Engineer: The target is flagellar protein FlbD from Nocardioidaceae: MILLTRLSGSPFVLNSDLIERIDSAPDTIVTLVDGSKYVVSEDMRDVVDAVRRHRAEVIALSEAVQIAAEAVHAPPPPPARERPSLSVVTPDEHRSEVNR

The starting minibinder is: SPSYKNMSKKELGRYYAYMLYPTLRPYVKNEKLLEAFLEALANGDFKGAIKLLEKLAKEGKIDPEVAKDIIIMFKKQL

Analyst: All structures and shifts in binding here come from computation, not measurement.

Engineer: What does L12F do? In binder helix 1, Leu12 rests against target Ala25.

Analyst: Predicted affinity is much lower, and no reliable binding pose emerges. The ring may be too bulky for this spot. The starting sequence remains the template, the best design so far.

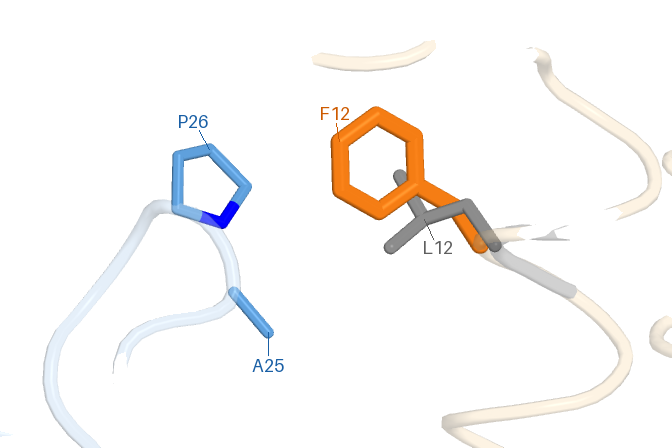
L12F overlaid on the earlier pose near target Ala25 and Pro26, with the old side chain gray, the new orange and target residues blue. Dashes in these pictures mark polar contacts in a single prediction; the text goes by what most predictions agree on, which may be fewer bonds.

Engineer: How about Y16K with K76R? Binder Tyr16 touches target Ala25 and hydrogen-bonds to its backbone. Lys76, in binder helix 4, contacts target Leu7 and salt-bridges to Asp27.

Analyst: The pair is expected to hurt badly, and the binder's placement becomes uncertain. Arginine keeps its position's charge, so losing tyrosine looks more disruptive, but this design cannot separate the swaps.

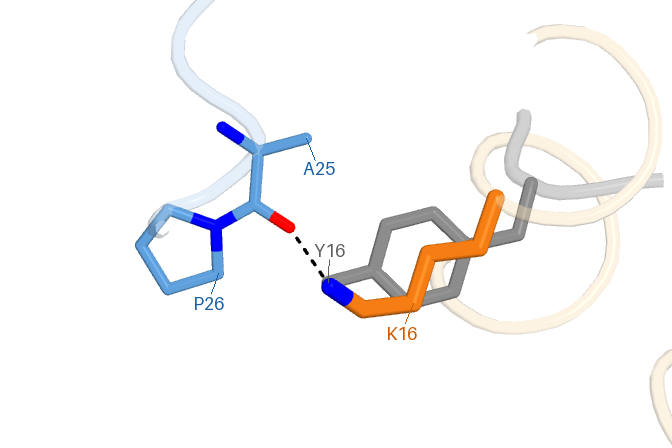
Y16K beside target Ala25 and Pro26.

Engineer: And M73R? In helix 4, binder Met73 lies against target Asp27 and Val39.

Analyst: The predicted effect is strongly negative, with no dependable pose. Despite the nearby aspartate, a charged group probably fits poorly against the nonpolar valine.

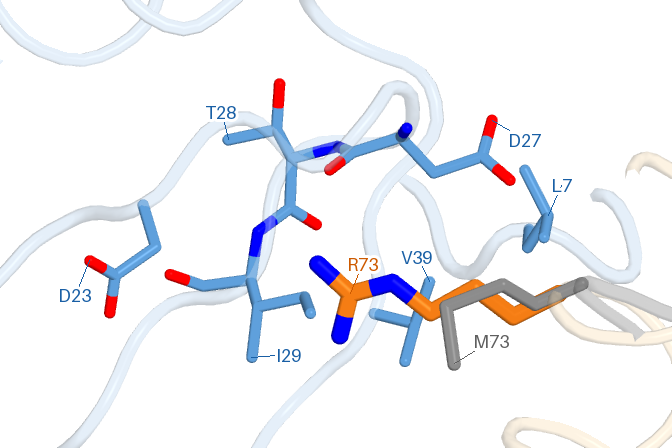
M73R overlaid on the earlier pose, near target Leu7, Asp27, Ile29 and Val39.

Engineer: On the same helix, Ile72 touches target Leu7 and Ser8. What about I72V?

Analyst: It is expected to hurt. The pose is unresolved, but being one carbon smaller, valine may cover the target's leucine less well.

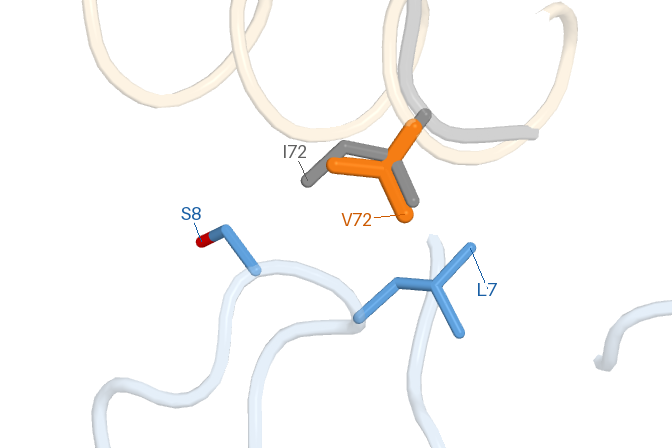
I72V next to target Leu7 and Ser8.

Engineer: M19T changes a helix 1 methionine that leans on target Ile29 and Lys37. What happens?

Analyst: Predicted affinity is far lower, without a trustworthy pose. Short, polar threonine probably cannot reach the surface methionine covers, and it is less suited to a helix.

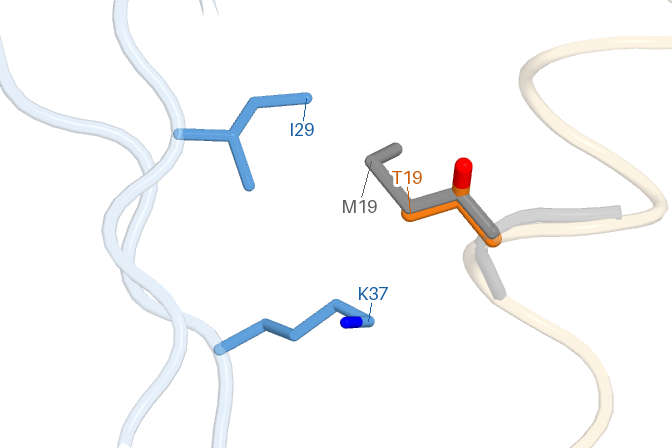
M19T with target Ile29 and Lys37.

Engineer: What about V66S? Binder Val66, in helix 4, only grazes target Lys37.

Analyst: The predicted effect is strongly positive, and this becomes the template. Ser66 just brushes target Arg6, so its contacts don't explain the gain. A small polar group may be more comfortable near these charged residues.

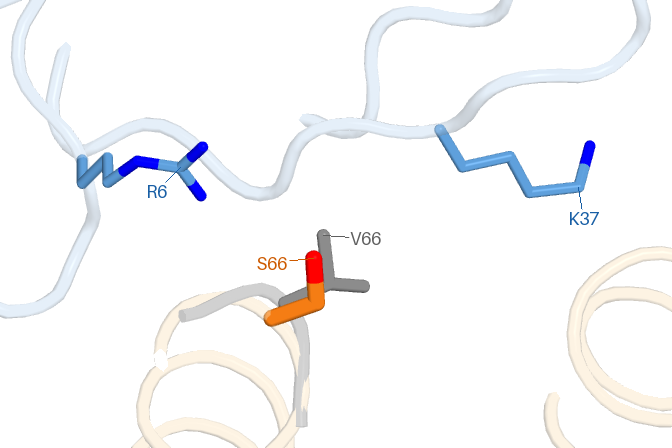
V66S near target Arg6 and Lys37.

Engineer: Suppose Y16K comes alone, replacing the tyrosine that touches and hydrogen-bonds to target Ala25?

Analyst: Predicted affinity is much lower, with no reliable pose, so this swap is damaging even without K76R. Lysine likely cannot reproduce a flat ring against the alanine together with a hydrogen bond to its backbone.

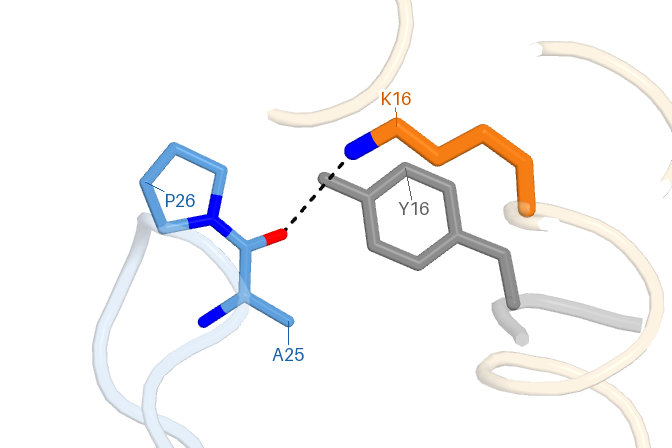
Y16K with target Ala25 and Pro26.

Engineer: Binder Leu20, in helix 1, has no consistent contact with the target. What does L20F do?

Analyst: It is expected to help, and joins the template. Phe20 reaches target Ile29, Lys37 and Val39. The larger ring probably covers a patch on the strands formed by two nonpolar side chains and the lysine's hydrocarbon stem.

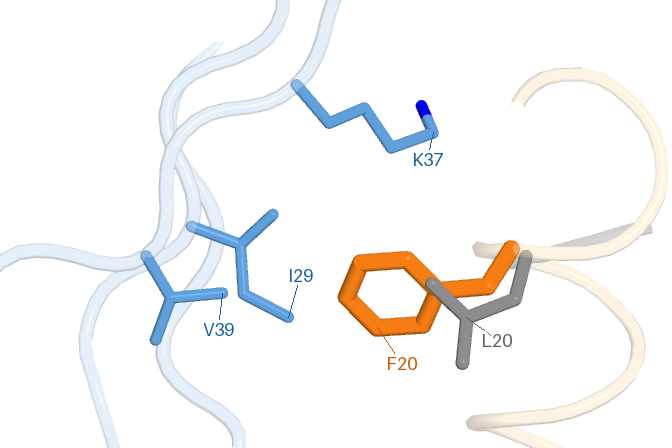
L20F alongside target Ile29, Lys37 and Val39.

Engineer: And Y15R with E65N? Binder Tyr15, in helix 1, touches target Ala25, while Glu65, in helix 4, salt-bridges to target Arg6.

Analyst: Together their predicted effect is negative. Arg15 only skims target Asp23, and Asn65 hardly meets Arg6. Losing the ring contact, the charge pair or both could be responsible.

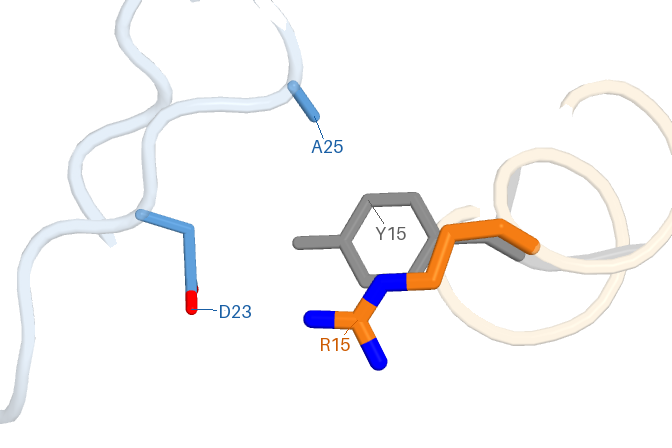
Y15R near target Asp23 and Ala25.

Engineer: What if E65W alone replaces that partner of target Arg6?

Analyst: Predicted affinity is lower. Trp65 makes glancing contacts with target Arg6, Ser8 and Ser10, which apparently cannot make up for the salt bridge.

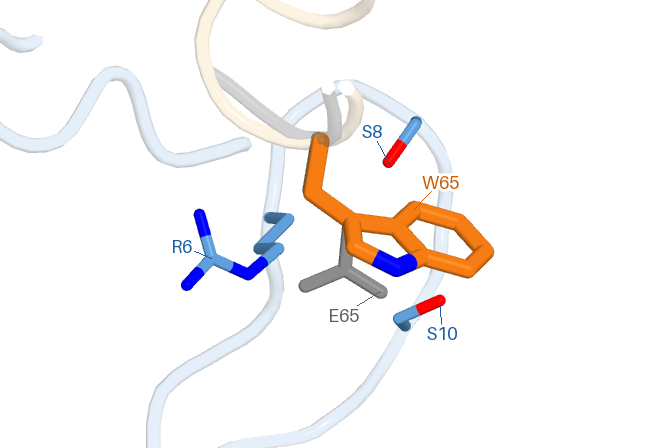
E65W beside target Arg6, Ser8 and Ser10.

Engineer: How does D69T fare? In helix 4, binder Asp69 lies against target Arg6, salt-bridges to it, and hydrogen-bonds to both backbone and side chain of target Ser8.

Analyst: It is expected to hurt greatly, and no clear pose remains. Neutral threonine probably cannot sustain a network built around a carboxylate's charge and two oxygens.

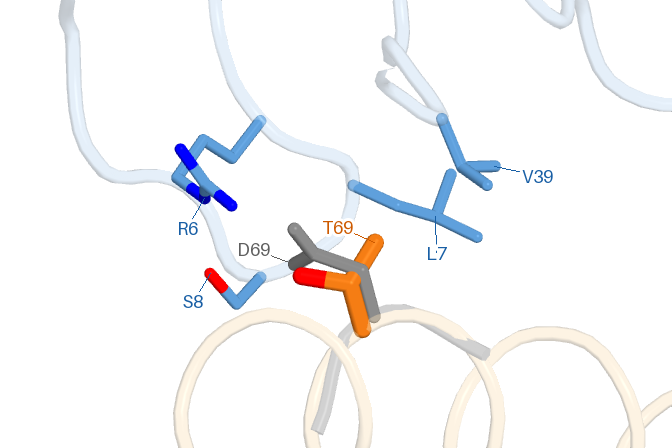
D69T overlaid on the earlier pose, near target Arg6, Leu7 and Ser8.

Engineer: What about E65A plus I72V, changing both the bridge to target Arg6 and the contact with target Leu7 and Ser8?

Analyst: The predicted effect is negative. Ala65 scarcely reaches Arg6, Val72 keeps only Leu7, and binder Tyr4 loses its contact with target Ala25. Both shortened side chains may contribute.

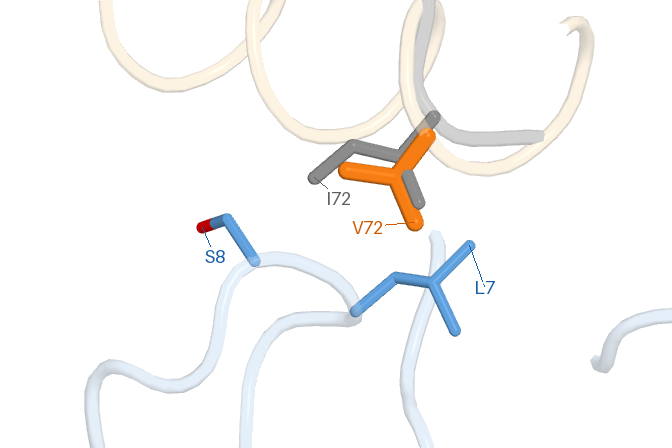
I72V with target Leu7 and Ser8.

Engineer: In the template, that Tyr4 sits in a loop against target Ser24 and Ala25. Does Y4R matter?

Analyst: Predicted affinity is about unchanged, and the template keeps tyrosine. Arg4 makes no lasting target contact, suggesting that this loop contact adds little.

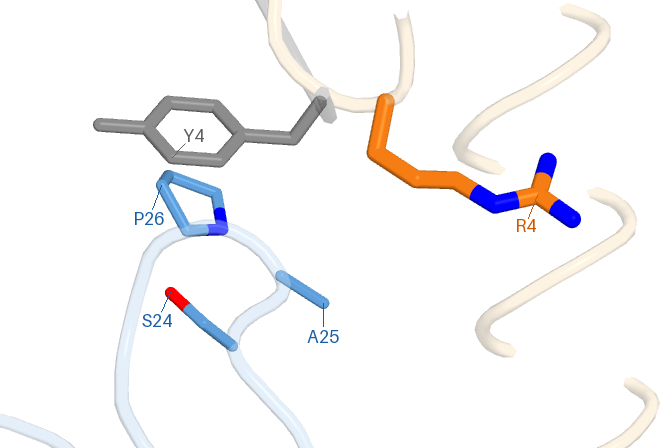
Y4R near target Ser24, Ala25 and Pro26.

Engineer: And E65T, at the glutamate that pairs with target Arg6?

Analyst: That is expected to hurt. Thr65 still rests against the arginine but forms no salt bridge, so touching it seems insufficient.

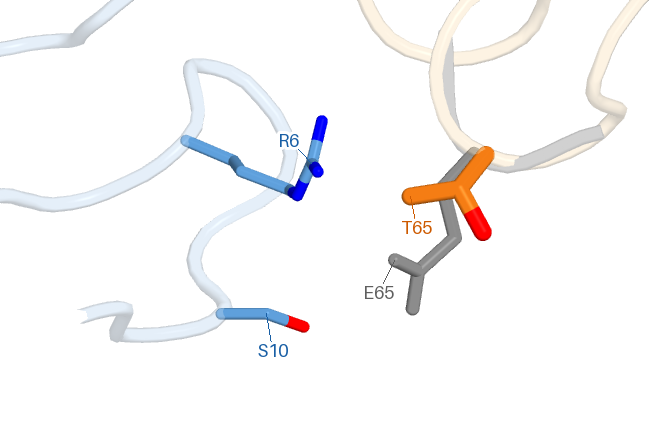
E65T next to target Arg6 and Ser10.

Engineer: What does M73I do to the methionine lying on target Asp27 and Val39?

Analyst: Predicted affinity comes out far lower, with no dependable pose. Since isoleucine is also nonpolar and arginine also long, the site probably needs methionine's combination of flexible reach and no charge.

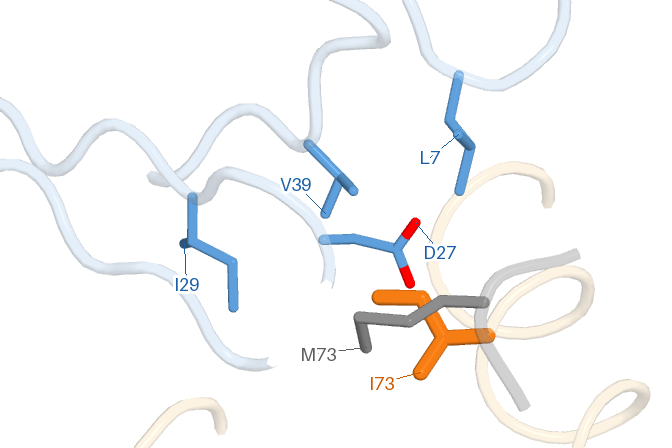
M73I with target Leu7, Asp27, Ile29 and Val39.

Engineer: Consider E65D with I72E. The old glutamate bridges to target Arg6, and the isoleucine covers target Leu7 and Ser8.

Analyst: The predicted effect is sharply negative. Asp65 keeps the charge but barely reaches Arg6, while Glu72 sets a charged side chain against nonpolar Leu7. Either could be costly, and their shares are unknown.

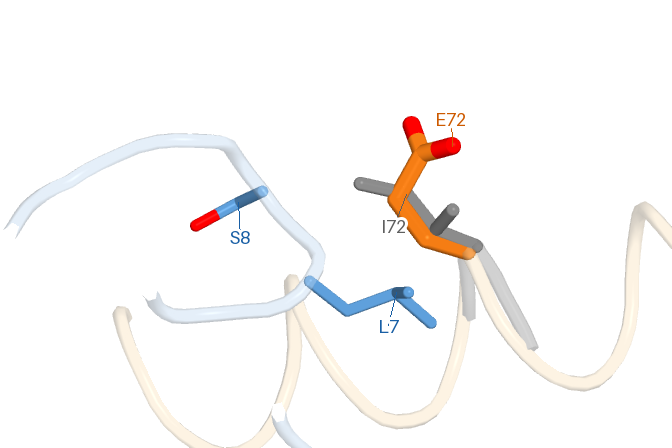
I72E beside target Leu7 and Ser8.

Engineer: What about R25K in helix 1 with L38A in helix 2? Neither binder Arg25 nor Leu38 consistently touches the target.

Analyst: Predicted affinity is higher, so both enter the template. Neither new residue engages the target, though binder Met73 gains a contact with target Ile29. The helices may settle slightly differently, but neither swap can be credited alone.

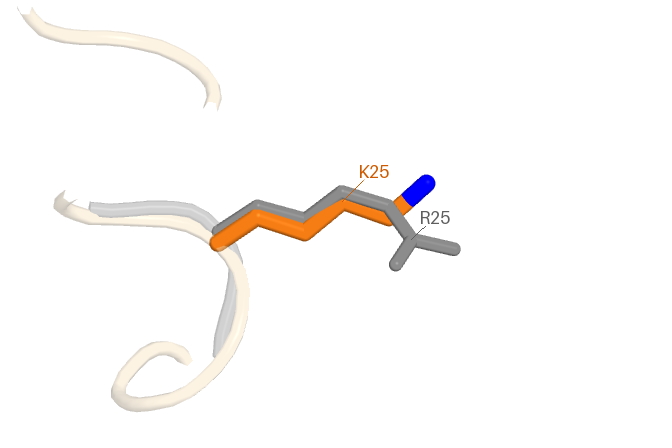
R25K, with no target residue close enough to draw.

Engineer: Binder Gln77, in helix 4, just brushes target Pro26. How does Q77L turn out?

Analyst: It is expected to hurt. Leu77 has no stable target contact, and losing so faint a touch doesn't readily explain the result.

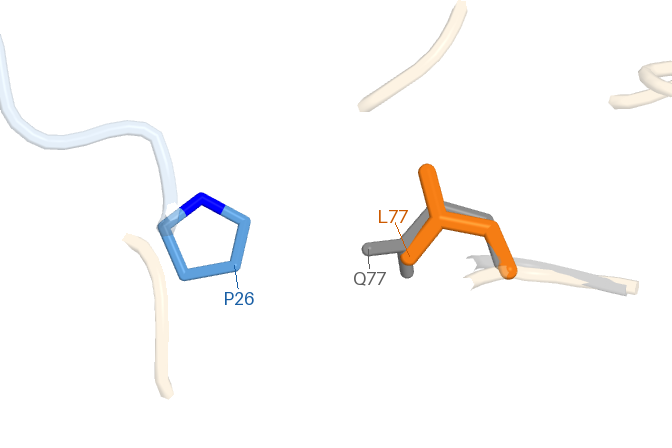
Q77L near target Pro26.

Engineer: And Y15H? Binder Tyr15 now hydrogen-bonds to target Asp23 as well as touching Ala25.

Analyst: The predicted effect is roughly neutral, so the template stays. His15 only grazes Ala25 and loses the hydrogen bond, which suggests that bond is dispensable.

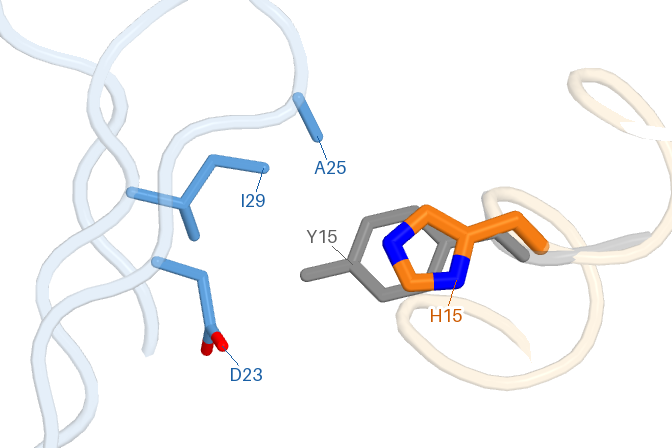
Y15H with target Asp23, Ala25 and Ile29.

Engineer: Which design is best overall?

Analyst: The one carrying V66S, L20F, R25K and L38A. Its predicted affinity is far higher than at the start, and its interface is modelled with confidence: SPSYKNMSKKELGRYYAYMFYPTLKPYVKNEKLLEAFAEALANGDFKGAIKLLEKLAKEGKIDPESAKDIIIMFKKQL

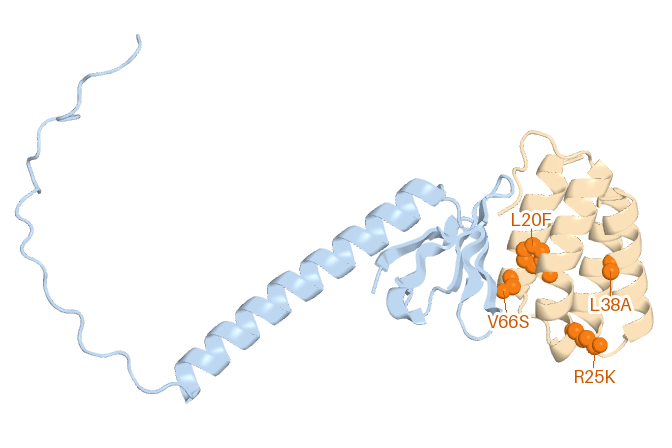
The final complex, with the target pale blue, the binder pale orange and side chains that differ from the start as orange spheres.

Engineer: So what does this target want from a binder?

Analyst: The predictions favor nonpolar coverage of target Ile29, Lys37 and Val39, shared among binder Met19, Phe20 and Met73, with Ile72 on target Leu7. They also favor two polar anchors: binder Tyr16 on the backbone of target Ala25, and binder Glu65 and Asp69 around target Arg6, with the aspartate also bonding to target Ser8. Binder Asp63 bridges to Arg6 too, and Lys76 to target Asp27, though neither contribution is isolated. Serine at binder position 66 and the Lys25 and Ala38 pair are favored despite little or no direct contact.

Binder position 4 tolerates arginine, and 15 histidine. The predictions argue against a bulky ring at 12, lysine at 16, shorter side chains at 19 or 72, neutral residues at 65 or 69, arginine or isoleucine at 73, and leucine at 77.